# Substitutions in a nanobody against a Streptococcus suis regulator

The target is a helix-turn-helix transcriptional regulator from Streptococcus suis.

Target sequence: MKYQNNIQKIRKQHKLTQQELADEVGITSRTLQRYESGESEIKLSKATILADYFDVPVSEIVNYNVPEDSVIITKDTYDLLVDGFNKYEAIKSSIRNLLDL

Starting nanobody, numbered sequentially like the target: QVQLVESGGGLVQAGGSLRLSCAASGSITSFGPMGWYRQAPGKQREVVATSLRSGYTTYADSVKGRFTISRDNDKNTVDLQMNNLKPEDTADYYCRAIPGYYAPSRDPYWGQGTQVTVSS

Predicted starting complex, target first:
Amino acid sequence: MKYQNNIQKIRKQHKLTQQELADEVGITSRTLQRYESGESEIKLSKATILADYFDVPVSEIVNYNVPEDSVIITKDTYDLLVDGFNKYEAIKSSIRNLLDL
Amino acid sequence: QVQLVESGGGLVQAGGSLRLSCAASGSITSFGPMGWYRQAPGKQREVVATSLRSGYTTYADSVKGRFTISRDNDKNTVDLQMNNLKPEDTADYYCRAIPGYYAPSRDPYWGQGTQVTVSS
């Protein structure tokens, strides 16, 4: 069985060799090679370290696809969007009241 | 644009200590990995220590137990405390920082280097 992930793709996008990445995150290059080939399943703890290194969500590492019509955002961004939506709804309600619609 | 400014290098006797400091200045204020590399004359550049945004740290086997990396994400600084120095630690030491996920470019920034010489 081969375990799919995006480690090789992301590593190459950052122009790193397997040895360079392995040294940066404190694993052996053989272990990294086995993750990339799918020969070994990556543990969540190791996937989290790789996600931290590349500064991406762990879903980017473990080949977990967010649905096409969805996004992952920070709590701060979510709170701003919710506040903005609530203000928009309040303004829209006020305009309807003035126009008696 | 970002500048990394290293300091703290110099000449020290074997068994001694040095503290290297690196400060990032410029328009980018958020970094993922920050760390230290070294290059001895005639050798390939190697990673010495890396600090990730979460606080996870890694060290080259040759420096484990002797070197300690620390960072301050608010000040965008990364320091390397080097204890029990050995002549084989003699090298040019370079700071490196990689911008965070949302930066316009994620290409690494490098410092100019600071020389560490350990005499026997």

All complex structures here are predictions, and every effect on binding is computed from them rather than measured.

## P33A/T50W/Y101V/R106K

Predicted binding is weaker with P33A/T50W/Y101V/R106K. In the starting nanobody, our baseline, P33 in CDR1 rests against target Y53, and T50 in CDR2 hydrogen-bonds to target E24. In CDR3, Y101 lies against target D55 and V56, and R106 hydrogen-bonds to the backbone of target F54. The mutant cannot be placed reliably on the target, so we cannot tell which substitution is responsible.

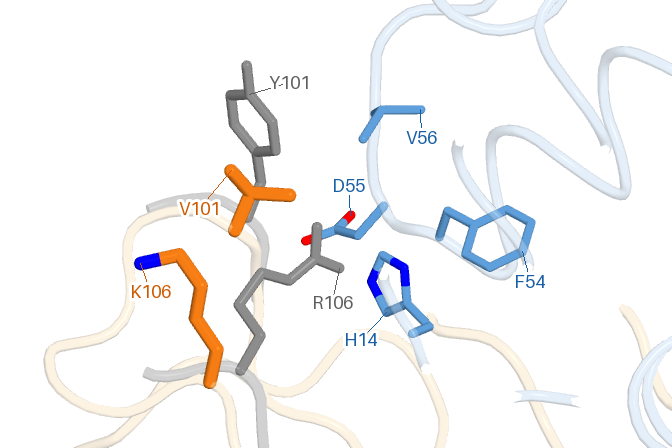
Y101V and R106K overlaid on the baseline pose near target H14, F54, D55 and V56, with old side chains gray, new ones orange and target residues blue. The close-ups each come from a single predicted structure, whose polar contacts are dashed; the text follows the consensus of the predictions, so the two can differ.

## T58N

T58N, in CDR2, improves predicted binding. Threonine hydrogen-bonds to the backbone of target E24 and touches E24 and V25. Asparagine keeps that bond and the V25 contact while also reaching the backbone of target D23, plausibly because its amide suits the exposed carbonyls at the end of a helix. Nanobody Y37 and T50 gain contacts with E24 as well. This mutant becomes the baseline.

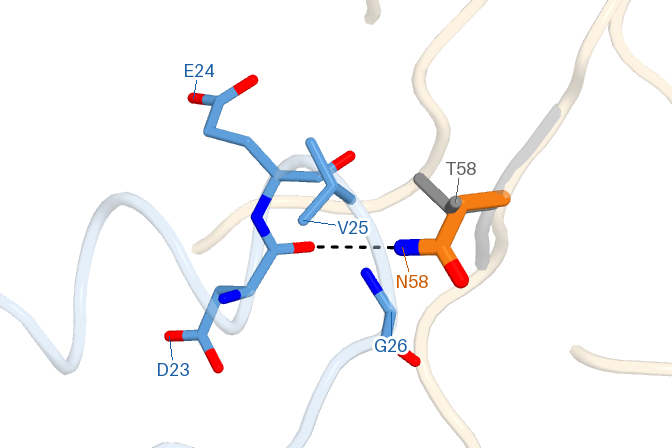
T58N beside target D23, E24, V25 and G26.

## S54K

S54K leaves predicted binding essentially unchanged. This CDR2 serine hydrogen-bonds to target D52 through both its backbone and its side chain. Lysine retains the backbone bond and lies against D52 without forming a salt bridge, while nanobody Y37 loses its packing on target E24. The gains and losses appear to cancel, and the baseline keeps serine.

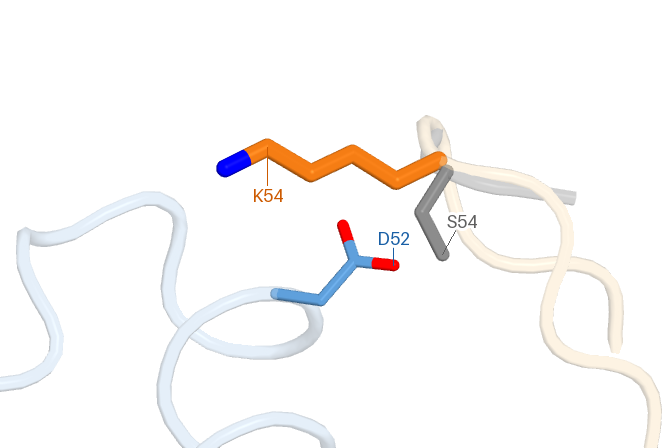
S54K next to target D52.

## L52F

The calculation disfavors L52F. Leucine in CDR2 sits against target D52 and Y53; phenylalanine does the same and extends to V25, and CDR3 picks up contacts with target H14, Y53 and P57. However, nanobody T50, S54 and Y56 lose hydrogen bonds to target E24, D52 and V25, respectively. The larger ring seems to gain its packing by disturbing the polar contacts around it.

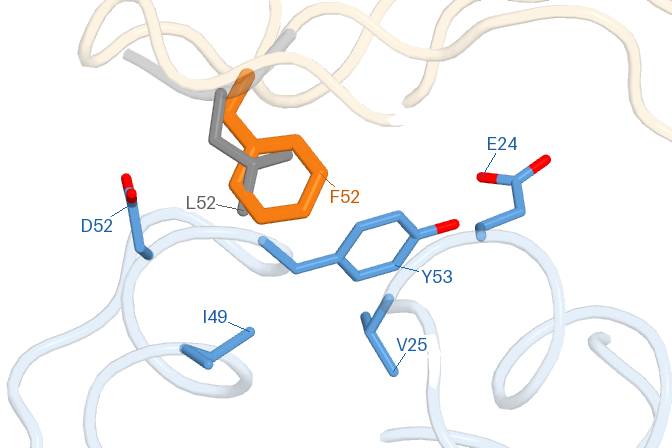
L52F among target E24, V25, I49, D52 and Y53.

## T50Y

With T50Y, predicted binding is much weaker. The baseline's compact threonine fits against target E24 and hydrogen-bonds to its backbone. Tyrosine yields no dependable model of the complex. A likely reason is that a ring has too little room here, which would also fit the earlier mutant containing T50W.

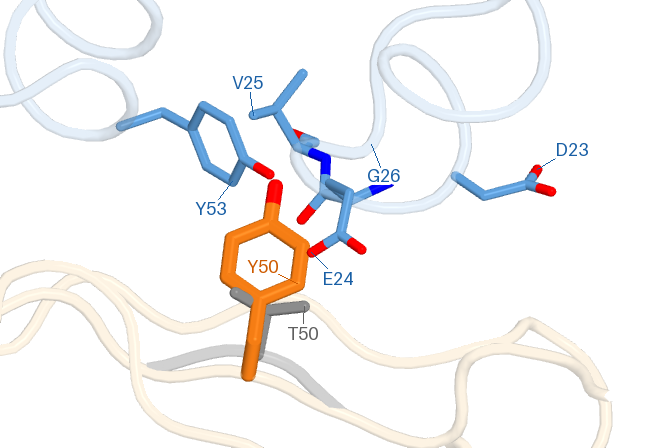
T50Y overlaid on the baseline pose near target D23, E24, V25 and Y53.

## S54R/N58D/G100R/Y101W

S54R/N58D/G100R/Y101W is strongly disfavored by the calculation, and its position on the target is uncertain. It alters the CDR2 residues bonded to target D52, D23 and E24, and adds bulk where CDR3 passes target D55. Aspartate at nanobody position 58 cannot donate hydrogen bonds as asparagine does, and would put negative charge beside an acidic patch. That is a reasonable suspect, though it is not tested alone.

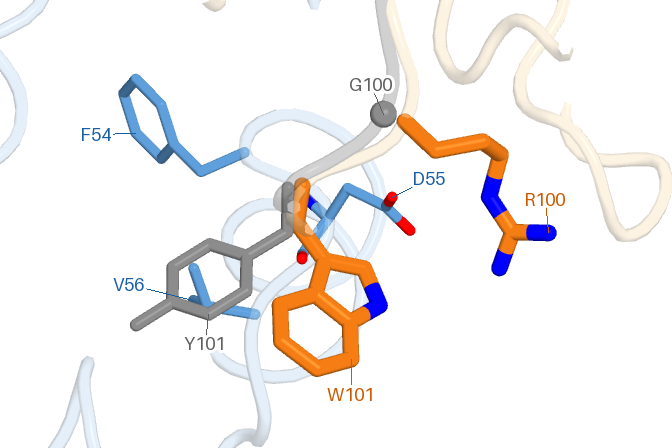
Y101W and G100R overlaid on the baseline pose near target F54, D55 and V56.

## L52Y

Predicted binding falls sharply with L52Y. Where leucine packs against target D52 and Y53, tyrosine gives no trustworthy arrangement of the two proteins. Together with L52F, this suggests that an aromatic ring fits poorly here, and that a hydroxyl on its tip is harder still to accommodate.

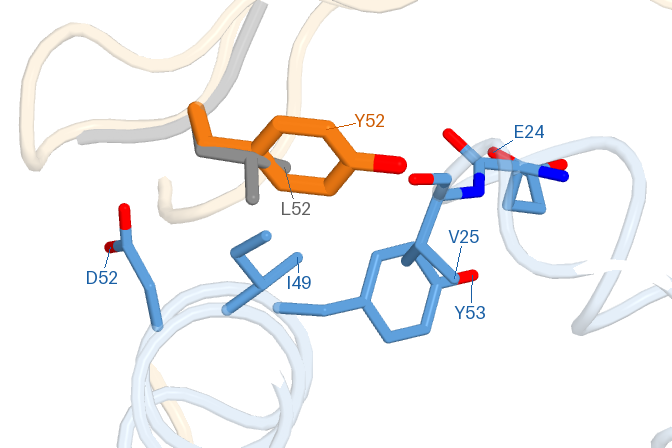
L52Y overlaid on the baseline pose among target V25, I49, D52 and Y53.

## L52T/Y56R/R96Y/G100S

L52T/Y56R/R96Y/G100S greatly reduces predicted binding. In CDR2, T52 still touches target Y53 but no longer D52, and R56 trades tyrosine's contacts with target V25 and I49 for salt bridges to E24 and D52. In CDR3, Y96 gives up arginine's salt bridge to E24, while S100, like glycine, only grazes target D55.

The nanobody also shifts. Its framework residues Y37 and V47 lose target E24 and D23, and R45 and V47 meet target E20 instead. New salt bridges do not appear to make up for the original fit.

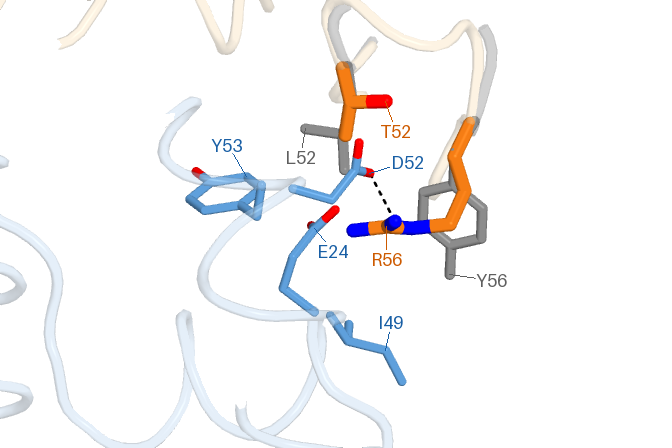
Y56R and L52T near target E24, I49, D52 and Y53, with the baseline nanobody overlaid on the mutant's pose.

## S54G

Predicted binding is reduced by S54G. Glycine preserves the backbone hydrogen bond to target D52 but has no side chain to add to it. Since lysine is tolerated, the serine hydroxyl itself seems dispensable. The cost may come from losing all side-chain contact with D52, or from a more flexible CDR2 turn.

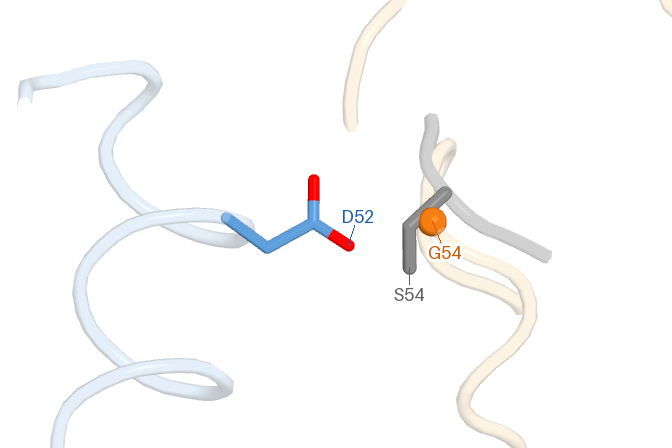
S54G next to target D52.

## Y101R

Y101R gives stronger predicted binding. Like tyrosine, arginine lies against target D55 and hydrogen-bonds to it through the nanobody backbone. It exchanges contact with target V56 for P57 and adds a hydrogen bond to the backbone of target I72. Its reach and hydrogen-bond donors probably help, and positive charge should suit this acidic neighborhood. The baseline now carries T58N/Y101R.

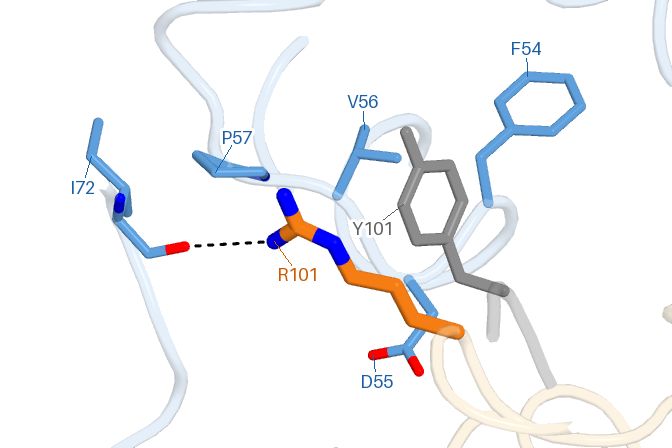
Y101R beside target D55, V56, P57 and I72.

## Y56L

Y56L is heavily disfavored by the calculation. The CDR2 tyrosine rests on target I49 and hydrogen-bonds to the backbone of target V25. Leucine cannot make that bond and only brushes I49 and D52, and nanobody N58 loses its packing against V25. Hydrophobic character alone is apparently not enough here.

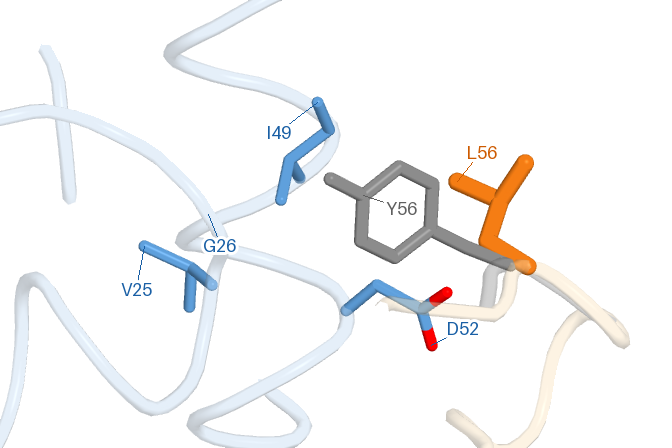
Y56L near target V25, G26, I49 and D52.

## T50V/R53Y/Y56W/Y102W

Predicted binding is weaker for T50V/R53Y/Y56W/Y102W. Nanobody V50 and W56 keep packing, against target E24 and target V25 and I49 respectively, but both hydrogen bonds to the target backbone disappear. R53Y removes a CDR2 salt bridge to target D55, and Y102W ends a faint CDR3 contact with target I72 and I73. The loss of polar contacts is a plausible explanation, but no one substitution can be singled out.

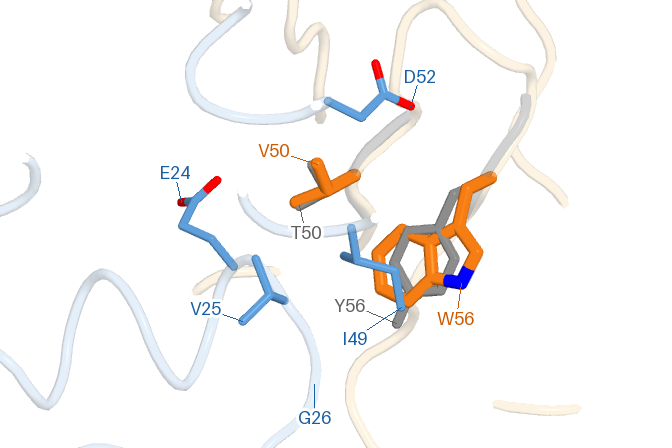
Y56W and T50V near target E24, V25, I49 and D52.

## R53K

R53K makes no appreciable difference to predicted binding. Lysine forms the same salt bridge to target D55 as arginine, suggesting that either positive side chain can do this job. The baseline retains arginine.

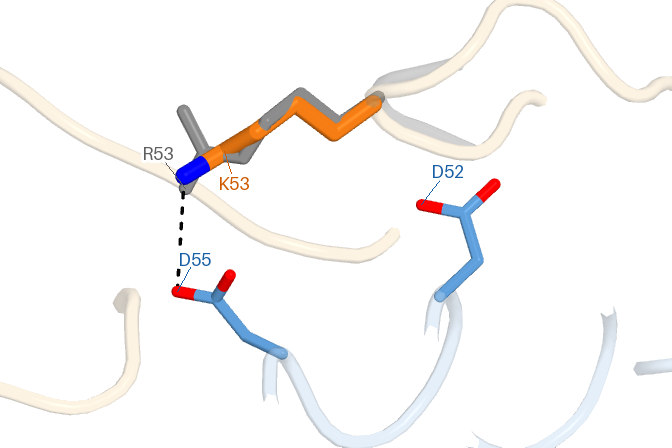
R53K near target D52 and D55.

## L52D/Y56L/R101L/Y102V

For L52D/Y56L/R101L/Y102V, predicted binding is far weaker, and no reliable pose emerges. L52D would place an acid against the target's own D52. R101L removes the arginine that reaches target I72, and Y102V shrinks its lightly engaged neighbor. Y56L is already very costly alone, so this mutant says little about the other substitutions.

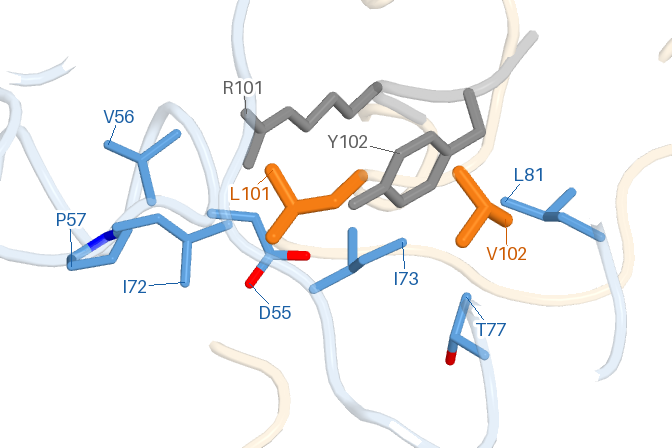
R101L and Y102V near target D55, V56, P57, I72 and I73.

## Y56I

Y56I reduces predicted binding substantially. Isoleucine behaves like leucine: the hydrogen bond to the backbone of target V25 is gone, and only glancing contact with target I49 and D52 remains. Both branched side chains seem too short to fill the space the ring occupies.

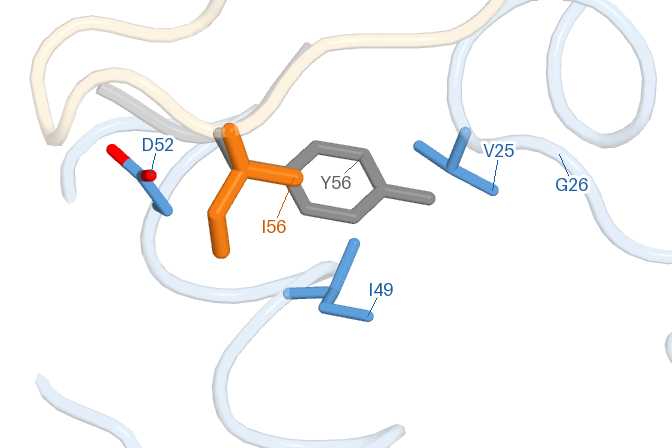
Y56I near target V25, G26, I49 and D52.

## Y56K

The calculation strongly disfavors Y56K. Lysine is longer and can donate hydrogen bonds, yet it merely skims target T48, I49 and D52, with no bond to V25 and no salt bridge. The position probably depends on tyrosine's combination of a broad, rigid ring and a well-placed hydroxyl.

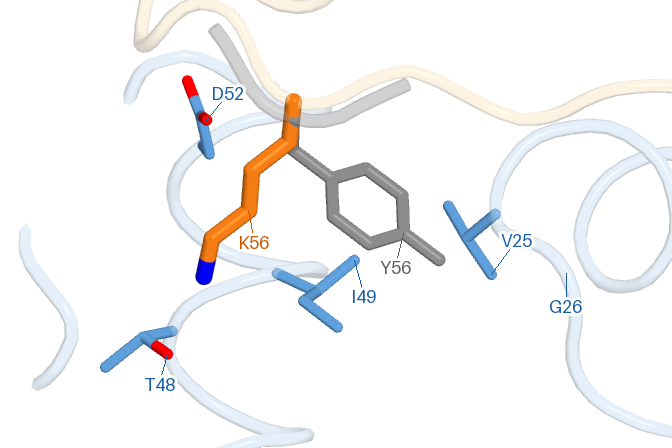
Y56K near target V25, T48, I49 and D52.

## L52Y/Y56F/R101Y/Y102W

Predicted binding drops steeply with L52Y/Y56F/R101Y/Y102W, and the complex cannot be modelled with confidence. Y56F removes the hydroxyl that bonds to target V25, R101Y undoes an earlier gain, and Y102W enlarges a residue at the edge of the interface. Because L52Y alone has a similar effect, we cannot read the value of the Y56 hydroxyl from this mutant.

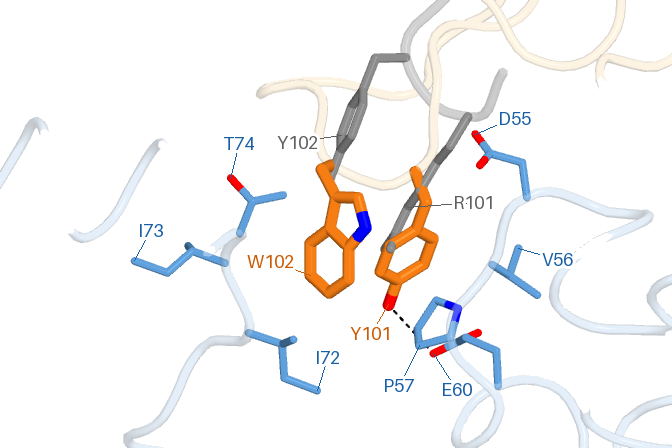
R101Y and Y102W near target D55, P57, E60, I72 and I73.

## S54K/R96T/I98R/R106F

S54K/R96T/I98R/R106F is favored by the calculation. In CDR3, R96T gives up the salt bridge to target E24, but R98 takes it over and also hydrogen-bonds to target Y53, which isoleucine hardly reached. F106 replaces a hydrogen bond to the backbone of target F54 with packing against target H14, L16 and Y53, a surface well suited to a ring.

In CDR2, K54 again keeps the backbone bond to target D52, while L52 and N58 gain contacts with target I49 and G26, respectively. S54K was neutral on an earlier baseline, which points toward CDR3, but none of those substitutions is isolated. The whole set is carried forward.

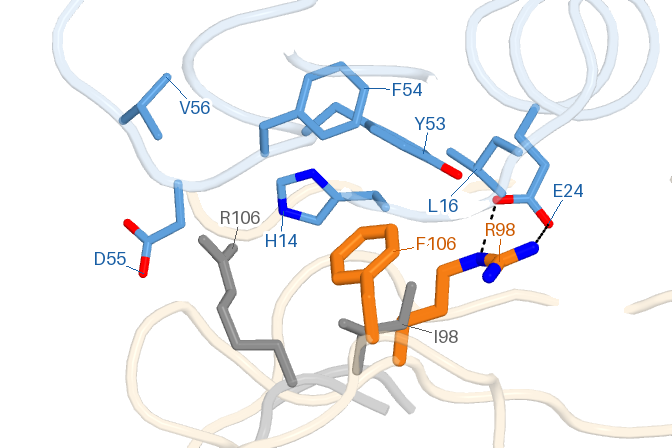
R106F and I98R near target H14, L16, E24, Y53 and F54.

## The resulting nanobody

The best design carries S54K/T58N/R96T/I98R/Y101R/R106F. Its predicted binding is much stronger than that of the starting nanobody, and its interface is modelled with confidence.

Final sequence: QVQLVESGGGLVQAGGSLRLSCAASGSITSFGPMGWYRQAPGKQREVVATSLRKGYTNYADSVKGRFTISRDNDKNTVDLQMNNLKPEDTADYYCTARPGRYAPSFDPYWGQGTQVTVSS

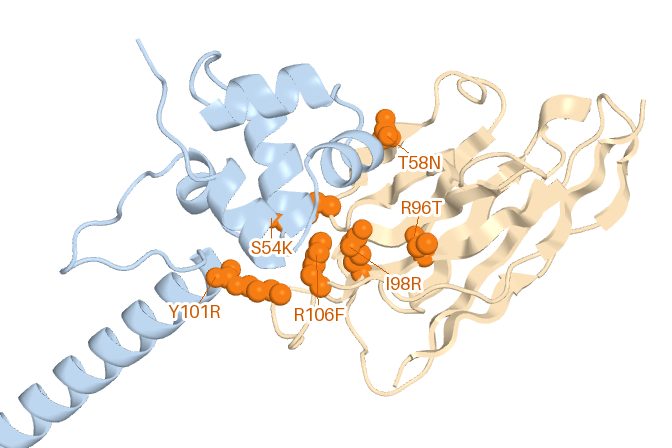
The whole final complex, with the target pale blue, the nanobody pale orange and side chains that differ from the start as orange spheres.

## What this target wants from a binder

Around target D23 to G26, the predictions favor well-placed hydrogen-bonding groups: a small threonine at nanobody position 50, asparagine at 58 and tyrosine at 56, which also covers target I49. Framework Y37 and V47 support this region through target E24 and D23.

The target's acidic residues are best matched by positive side chains in particular places. In the final model, nanobody R98 pairs with target E24, and R101 pairs with target E60 while its backbone holds D55. Arginine and lysine at position 53 fare alike, although that salt bridge to D55 is not among the final model's main contacts. Position 54 accepts serine or lysine, with its backbone bonded to target D52.

Target Y53 anchors the packing, contacted by nanobody P33, L52 and F106. Leucine is preferred over the rings tried at 52, whereas a ring at 106 reaches target H14 and L16. Support for F106 and R98 comes only from a combined mutant.

The calculations argue against aromatic bulk at nanobody positions 50 and 52, glycine at 54, and leucine, isoleucine or lysine at 56. They also suggest caution with extra packing or charge that comes at the expense of the CDR2 hydrogen bonds.